# A helical minibinder for a haloarchaeal tetratricopeptide repeat protein

A surface that mixes exposed hydrocarbon with many charges poses a double problem: a binder must cover the nonpolar groups without stripping water from charges it cannot pair. The target here, a tetratricopeptide repeat-containing protein from Halomicroarcula salinisoli, presents such a surface to a minibinder of 63 residues. Every structure is computed rather than measured, and each effect reflects how favorably a prediction rates the modelled interface.

Target sequence: MQSLSDGYVDVLDARDHLEDGEAAFRDENYDQADTAFSDAGATADRAETTFSDGEPGDEASFFDDAFDRAFQRTSVLQSLSEGYGLVVQSRATAEAGRQELRGRNFEAAKSKFQTADSTLGEAERVFTGAQSDAGEAYGPEIDRALCRVGHLRNAMDHFVAASQAGSDGDRDTLESELTAGETDIDRAGEC

Starting binder sequence: SKEENERLVERVVQRILRMIRERARRKGGKTEKGRRKLRRSEEEVMEFYEFLKEQVKEYAERQ

Computed backbone of the complex, before any changes:
Amino acid sequence: MQSLSDGYVDVLDARDHLEDGEAAFRDENYDQADTAFSDAGATADRAETTFSDGEPGDEASFFDDAFDRAFQRTSVLQSLSEGYGLVVQSRATAEAGRQELRGRNFEAAKSKFQTADSTLGEAERVFTGAQSDAGEAYGPEIDRALCRVGHLRNAMDHFVAASQAGSDGDRDTLESELTAGETDIDRAGEC
Amino acid sequence: SKEENERLVERVVQRILRMIRERARRKGGKTEKGRRKLRRSEEEVMEFYEFLKEQVKEYAERQ
Repeated sequence: MQSLSDGYVDVLDARDHLEDGEAAFRDENYDQADTAFSDAGATADRAETTFSDGEPGDEASFFDDAFDRAFQRTSVLQSLSEGYGLVVQSRATAEAGRQELRGRNFEAAKSKFQTADSTLGEAERVFTGAQSDAGEAYGPEIDRALCRVGHLRNAMDHFVAASQAGSDGDRDTLESELTAGETDIDRAGEC
Repeated sequence: SKEENERLVERVVQRILRMIRERARRKGGKTEKGRRKLRRSEEEVMEFYEFLKEQVKEYAERQ
């Protein structure tokens, strides 16, 4: 009984950390966002341990369903934390790609943007895997995360095309693809 | 009994509410951001309370 209430308080704290991480991410404070997403994961892990320590056999059977629901929520919060950690990692890689573009290192830039896309693909798989457990409580958070990742992946596709155009000496296509990619980043911020 | 299980649920929910309200007072419960987080947390706790009440009802019907 104490385990259920103690663990649930940690569930709510983990969600608050996720909100802080999302806010920091929108403000482009990526170190702060990464710290908040890591704190969310650690807090959800603590909730999981608390629920496991109090799990069934010594309580009325209707609490078994309560613990099952608590574990589902904890699992979704862990997935959100992990996926957003990967999103922050992809942003760091994409920044390195932009620096390569500014230096006219077009093949290195292309490689960085492809790596950022791959990292976002991992995040997408993590978020998608959590959809069934999200329910109505965390479904909007998962939907928002998938919306962001989808637009960010489209942006990486454009930056890859921009890098290739740079290698080909096609300045007009390079600039057009950069603009399209920045538009997709703006759309990710509107999720 | 159903009545004992209902009291148990109320104790769990009231404990959660006390703990999150106390933490909010410590962390900045006077800011708009802090108040919004508390309201959202209280809404989630009330949803959990409704879920627990339904589980007590279903358990009692199976006895």

Two binder helices lie across the site. They meet a largely nonpolar patch formed by target M1, L4, Y8, V9, L12, F62 and F63, an acidic strip running from target D13 to D20, and target arginines R15, R69 and R73. Each trial makes its substitutions in the template, the best design up to that point, and is compared with it.

## The helix faces against the nonpolar patch

Trial 1, I16H + F51W, is predicted to bind far worse. In the template, binder I16 on the first helix rests against target S5, Y8 and V9, while binder F51 on the second lies over target D65, A66 and R69. The variant has no reliable placement on the target. A polar imidazole may suit the first site poorly, or an indole may crowd the second.

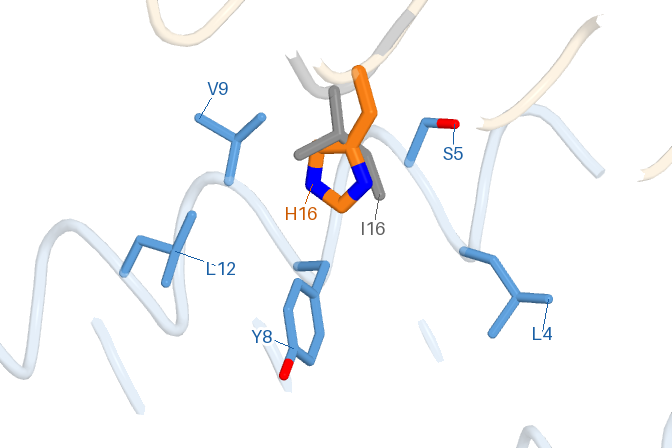
Binder I16H beside target S5, Y8 and V9, with the old side chain in gray, the new one in orange and target residues in blue. Only one of the repeated predictions is pictured each time, with dashes for its possible hydrogen bonds; the text goes by what most predictions agree on, which may be fewer bonds.

Trial 2 combines M19Y + F48R + F51W and gives a large predicted loss, again without a dependable model of the complex. Binder M19 normally touches target V9, and binder F48 covers target L4 and Y8. Arginine would bring a charge into that hydrophobic contact, although the recurring tryptophan is also a suspect.

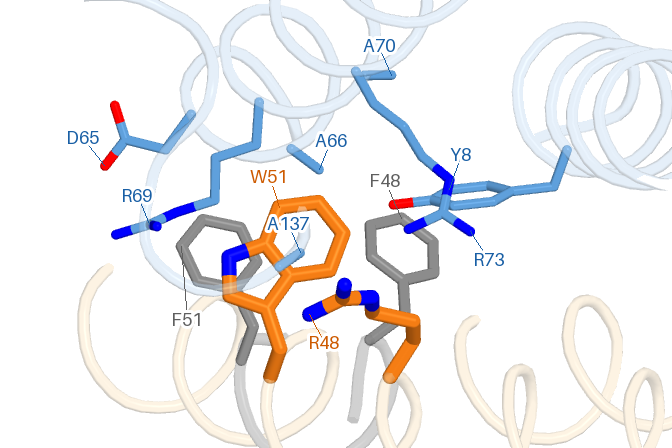
Binder F51W and F48R, with target Y8, D65, A66, R69 and R73.

In trial 3, I16Y + K37H + R40Y is predicted to bind much worse. The binding arrangement becomes uncertain, so the explanation rests on the old contacts. Binder K37 pairs with target D20, and binder R40 with target E19 and E141. Removing both positive charges plausibly weakens the hold on these carboxylates, while tyrosine may be too bulky for position 16.

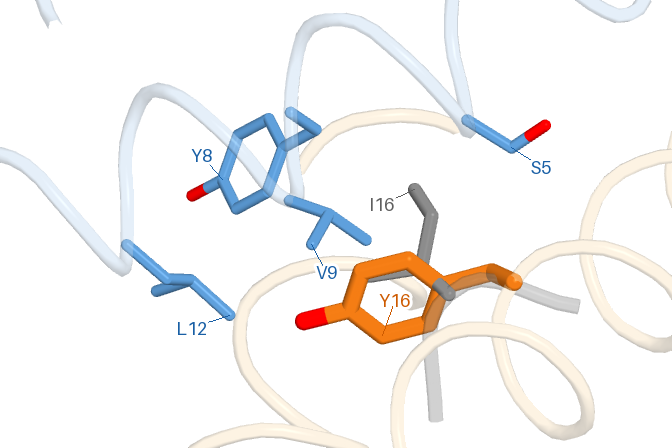
Binder I16Y near target S5, Y8, V9 and L12.

Trial 4, R23E + L52K, brings a large predicted loss. Binder R23, at the end of the first helix, gives up salt bridges to target D10 and D13, and its replacement puts a negative charge beside D13. On the second helix, K52 keeps the leucine's contact with target F63 and adds a hydrogen bond to the backbone of target F62, but sets a charge among aromatic rings. Binder E47 also loses its bridges to target R69 and R73.

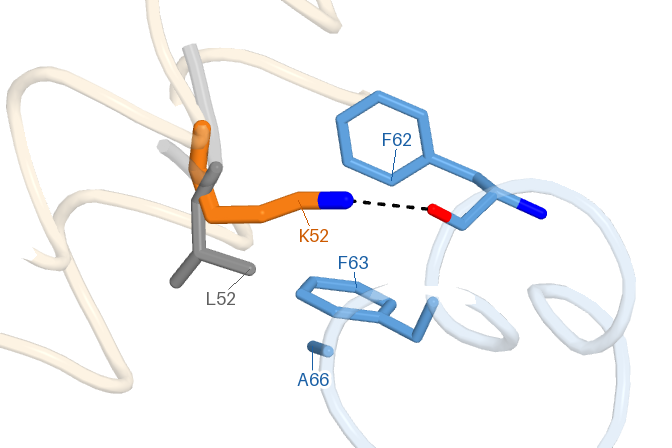
Binder L52K beside target F62, F63 and A66.

For trial 5, V12P + K37L, the prediction is a large loss. No trustworthy complex emerges. Binder V12 sits in the middle of the first helix against target M1 and L4, where proline, lacking an amide hydrogen, could distort the backbone. Leucine at 37 also cannot sustain the salt bridge to target D20.

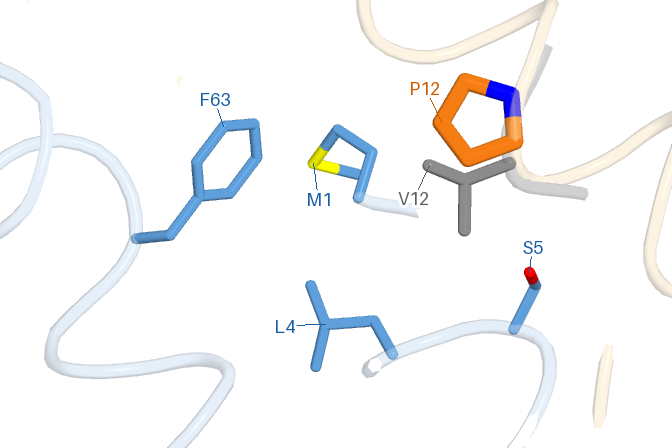
Binder V12P with target M1, L4, S5 and F63.

## The rim and its neighboring contacts

Trial 6, L8M + R23P, leaves predicted binding about the same. Methionine takes over the contacts of binder L8 with target M1 and F63, as might be expected of a flexible hydrophobic chain. Binder P23 makes no lasting contact, but binder R25 now pairs with target D13. That replacement bridge may explain why R23 can be spared, and proline is probably less disruptive near a helix end.

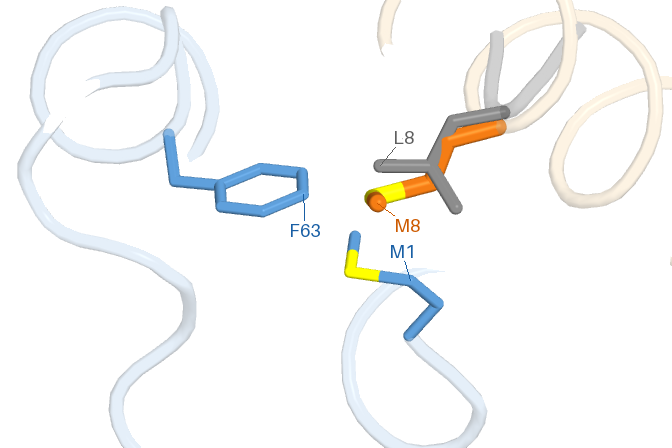
Binder L8M next to target M1 and F63.

Trial 7, V9P + K33R + E44Y, is predicted to bind worse. Binder E44, on the second helix, bridges target R15 and R73 in the template. Tyrosine still touches target L12 and hydrogen-bonds to target R15, but cannot neutralize either arginine. Binder R33 preserves the bridge to target D20, while proline at binder position 9 shifts from target F62 to F63. The lost charge and the helical proline are both plausible causes.

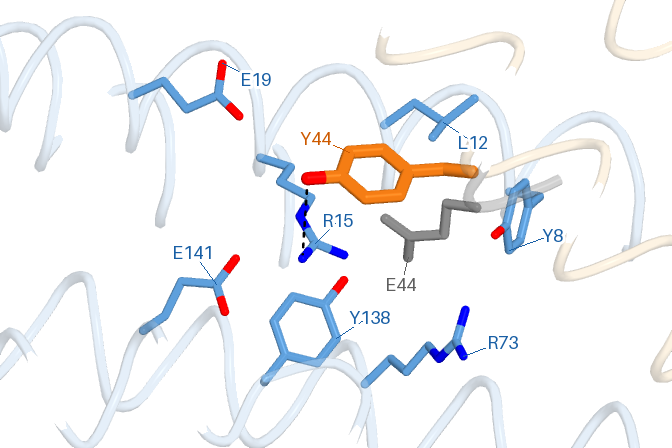
Binder E44Y among target Y8, L12, R15 and R73.

With I16M + R23E + R36K, trial 8 shows essentially no predicted change. Binder M16 stays against target S5 and Y8 and reaches L4 in place of V9, suggesting that another sizeable aliphatic chain can fill this site. Binder K36 drops the bridge to target E19, and binder E23 again lies near target D13. Since R23E is tolerated here, L52K becomes the likelier source of the loss in trial 4.

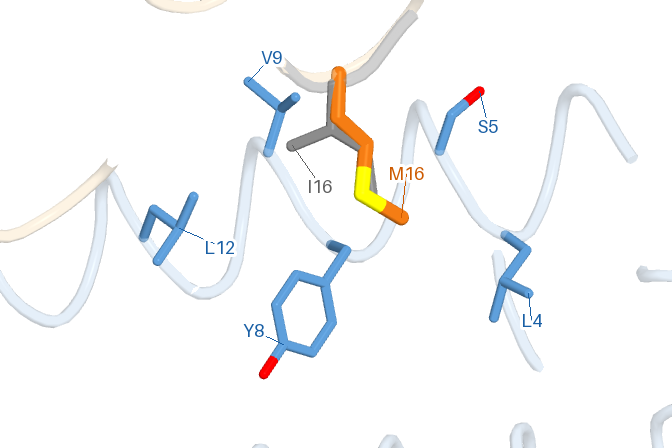
Binder I16M against target L4, S5, Y8 and V9.

Trial 9, L8M + K33Y + L52Y, produces a large predicted loss. Binder Y33 exchanges a salt bridge for hydrogen bonds to target D20 and the backbone of E19. Binder Y52 spreads from target F63 onto L4 and A66, while binder M8 moves from target F63 to F62 and binder V9 loses target F62. L8M is tolerated in trial 6, so suspicion falls on the tyrosines, with the larger side chain at 52 perhaps displacing its neighbors.

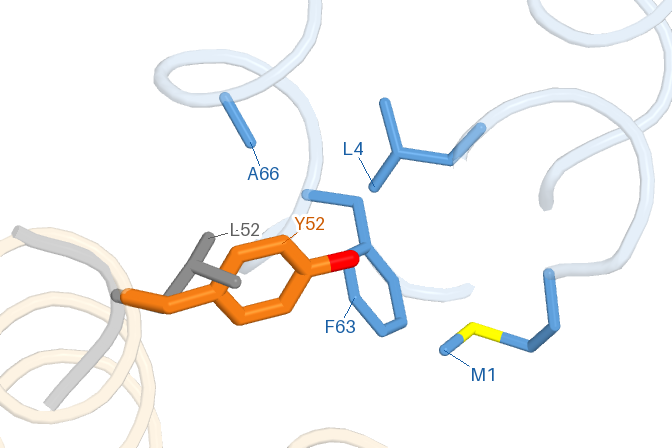
Binder L52Y with target M1, L4, F63 and A66.

## The charged groups and the packing beside them

Trial 10, I16S + K37R, is predicted to bind far worse. Binder R37 extends the lysine's pairing with target D20 to include D16 and E19, which looks favorable. Binder S16, however, only grazes target S5 and V9 and no longer covers Y8, while binder I20 and S41 both lose target L12. The added salt bridges apparently cannot make up for thinner packing at the center.

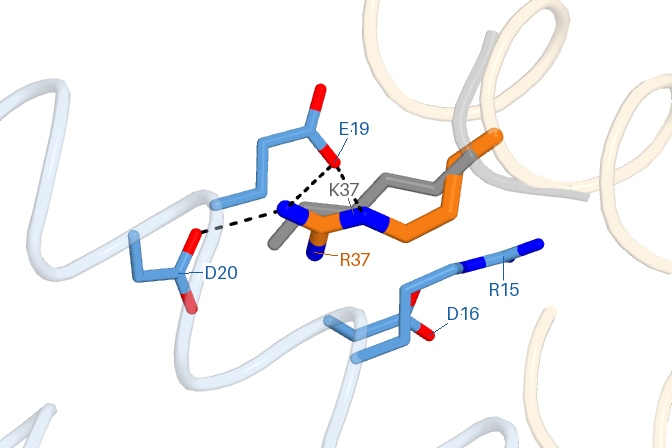
Binder K37R facing target D16, E19 and D20.

In trial 11, E44D + F51Y yields a predicted gain and becomes the template. The shorter aspartate retains the bridges to target R15 and R73 and the contact with target L12, and hydrogen-bonds to target Y8 instead of Y138. Binder Y51 keeps an aromatic ring over target A66 and R69 and adds a hydrogen bond to the backbone of target D65. Binder E47 loses its bridges to target R69 and R73. Both substitutions preserve the original chemistry while adjusting polar contacts, and either or both may account for the gain.

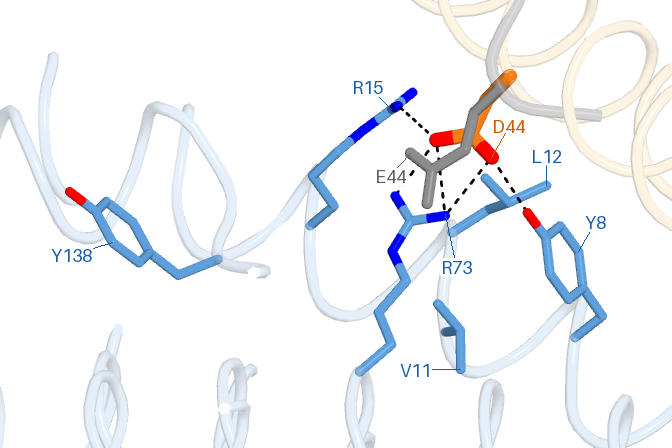
Binder E44D with target Y8, L12, R15, R73 and Y138.

Trial 12, L8I + V12H + I20M, results in a large predicted loss. Binder H12 hydrogen-bonds to target S5 and the backbone of M1, but abandons the valine's contact with target L4. Binder I8 loses target M1, and binder M20 loses target V9. Each position thus surrenders a nonpolar contact, which the new hydrogen bonds seem unable to replace.

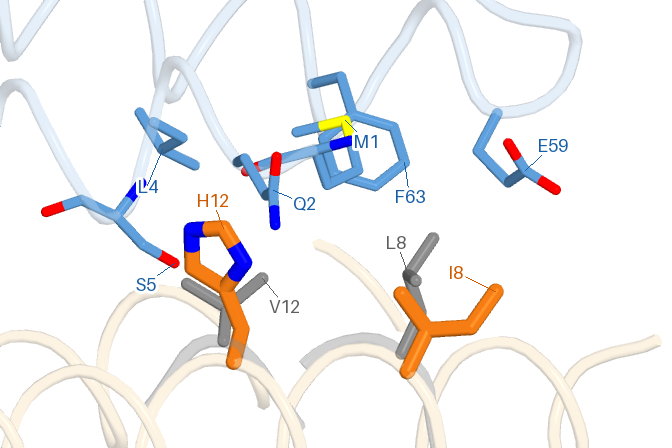
Binder V12H and L8I near target M1, L4, S5 and F63.

The pair L8I + D44L in trial 13 is predicted to bind worse. Here binder I8 retains both target M1 and F63, so the more evident change is at position 44. Leucine lies against target L12 and R15 but forfeits the salt bridges to target R15 and R73. As with tyrosine, nonpolar contact appears to be a poor exchange for a carboxylate between the arginines.

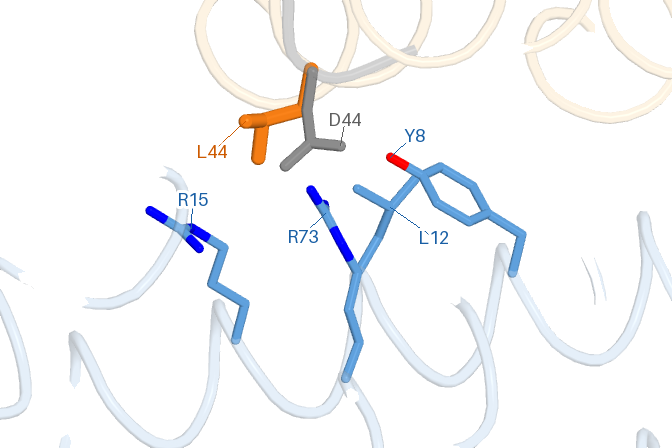
Binder D44L beside target Y8, L12, R15 and R73.

Trial 14, N5W + L8M + V45K, gives a large predicted loss, and the model cannot place the binder with confidence. In the template, binder N5 touches target F62 and binder V45 only brushes target Y8 and L12. Tryptophan may crowd the first site, or lysine may bring a charge too near the hydrophobic center, but no new contacts are available to decide between them.

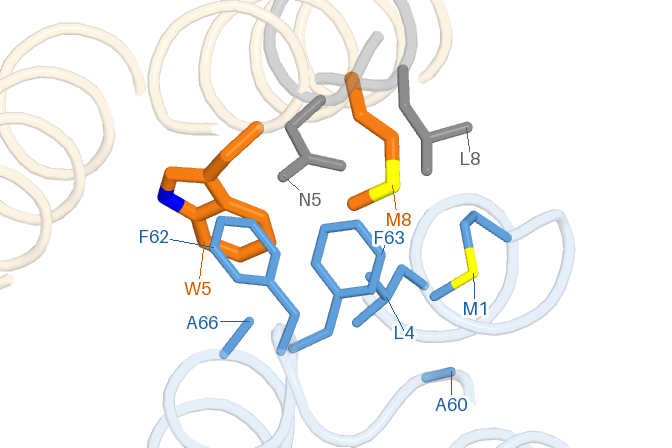
Binder L8M and N5W with target M1, L4, F62 and F63.

## Both ends of the first helix and the adjoining second helix

Trial 15, L8A + M19L + K37R, is predicted to bind better, and all three substitutions enter the template. Binder A8 releases target M1 but still touches F63, and binder L19 keeps the methionine's contact with target V9. Binder R37 again spreads its guanidinium across target D16, E19 and D20, this time with binder I16 intact. Binder Y51 also gains a hydrogen bond to the backbone of target A66. The wider charge network is a reasonable explanation, though it is not tested alone, and its presence here points to I16S as the liability in trial 10.

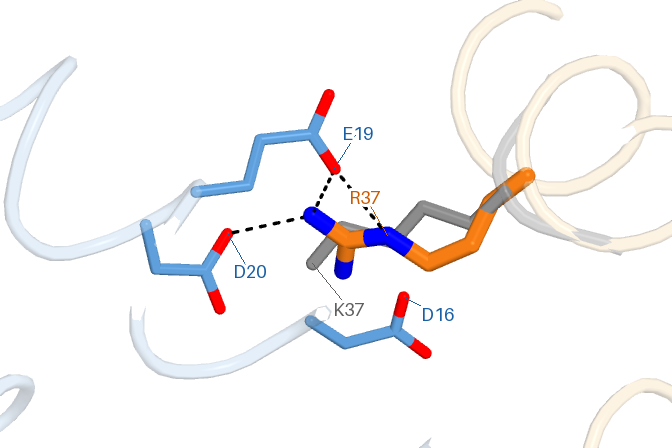
Binder K37R alongside target D16, E19 and D20.

Trial 16, I16A + M46L, leads to a predicted loss. Neither residue at binder position 46 makes a persistent contact with the target, which directs attention to position 16. Alanine leaves target Y8 and only skims S5 and V9. Nearby, binder D44 loses its bridge to target R73, and its hydrogen bond to target Y8 passes from side chain to backbone. Like serine, alanine seems too small to fill the site.

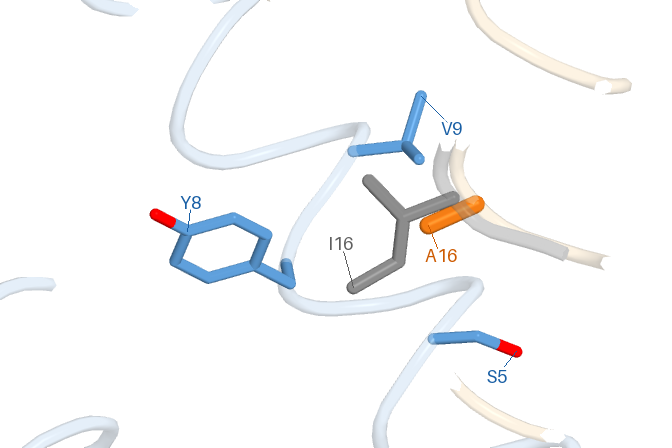
Binder I16A near target S5, Y8 and V9.

Trial 17, R23S + D44Y, is predicted to bind worse. Binder S23 no longer reaches target D13. Binder Y44 touches target L12 and hydrogen-bonds to target R15, but both salt bridges disappear, as does the hydrogen bond from binder S41 to target R15. Because other replacements of R23 are tolerated, the missing carboxylate is the more likely cause.

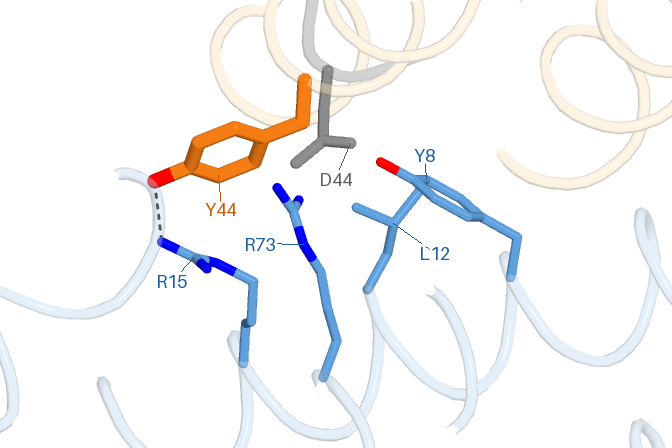
Binder D44Y with target Y8, L12, R15 and R73.

## The assembled interface

The best design overall is that of trial 15, carrying L8A + M19L + K37R + E44D + F51Y. It is predicted to bind better than the starting design, and its interface is modelled with confidence.

Final binder sequence: SKEENERAVERVVQRILRLIRERARRKGGKTEKGRRRLRRSEEDVMEFYEYLKEQVKEYAERQ

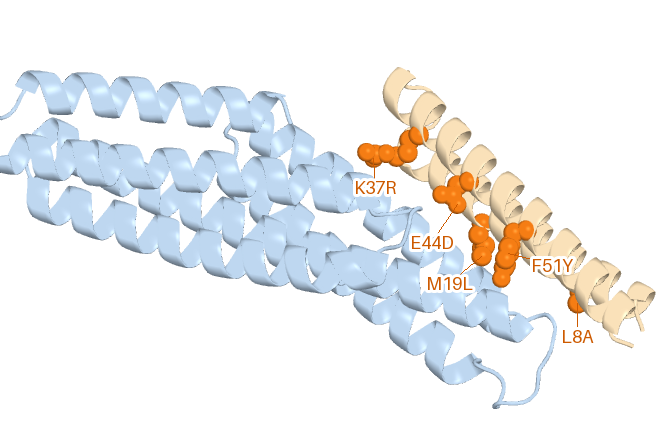
The whole final complex, with the target in pale blue, the binder in pale orange and the side chains that differ from the start as orange spheres.

Since every trial changes several residues, the preferences at single positions remain inferences. The predictions favor a nonpolar core in which binder V12, I16, F48 and L52 cover target M1, L4, Y8 and F63. Position 16 appears to need a substantial aliphatic chain, isoleucine or methionine, whereas position 8 can be as small as alanine.

Around this core, the predictions favor a carboxylate at binder position 44 for target R15 and R73, and a positive charge at 37 for target D16, E19 and D20. The best design uses aspartate and arginine there, with tyrosine at 51 to combine packing on target A66 and R69 with hydrogen bonds to the target backbone. Binder positions 23 and 36 seem more forgiving.

The changes to avoid are those that accompany predicted losses: small residues or rings at binder position 16, neutral residues at 44, proline within the contacting stretch of the first helix, tryptophan at 5 or 51, and charged or bulky polar groups at 12, 48 or 52. On this target, extra polar contacts appear useful only while the hydrophobic center stays well packed.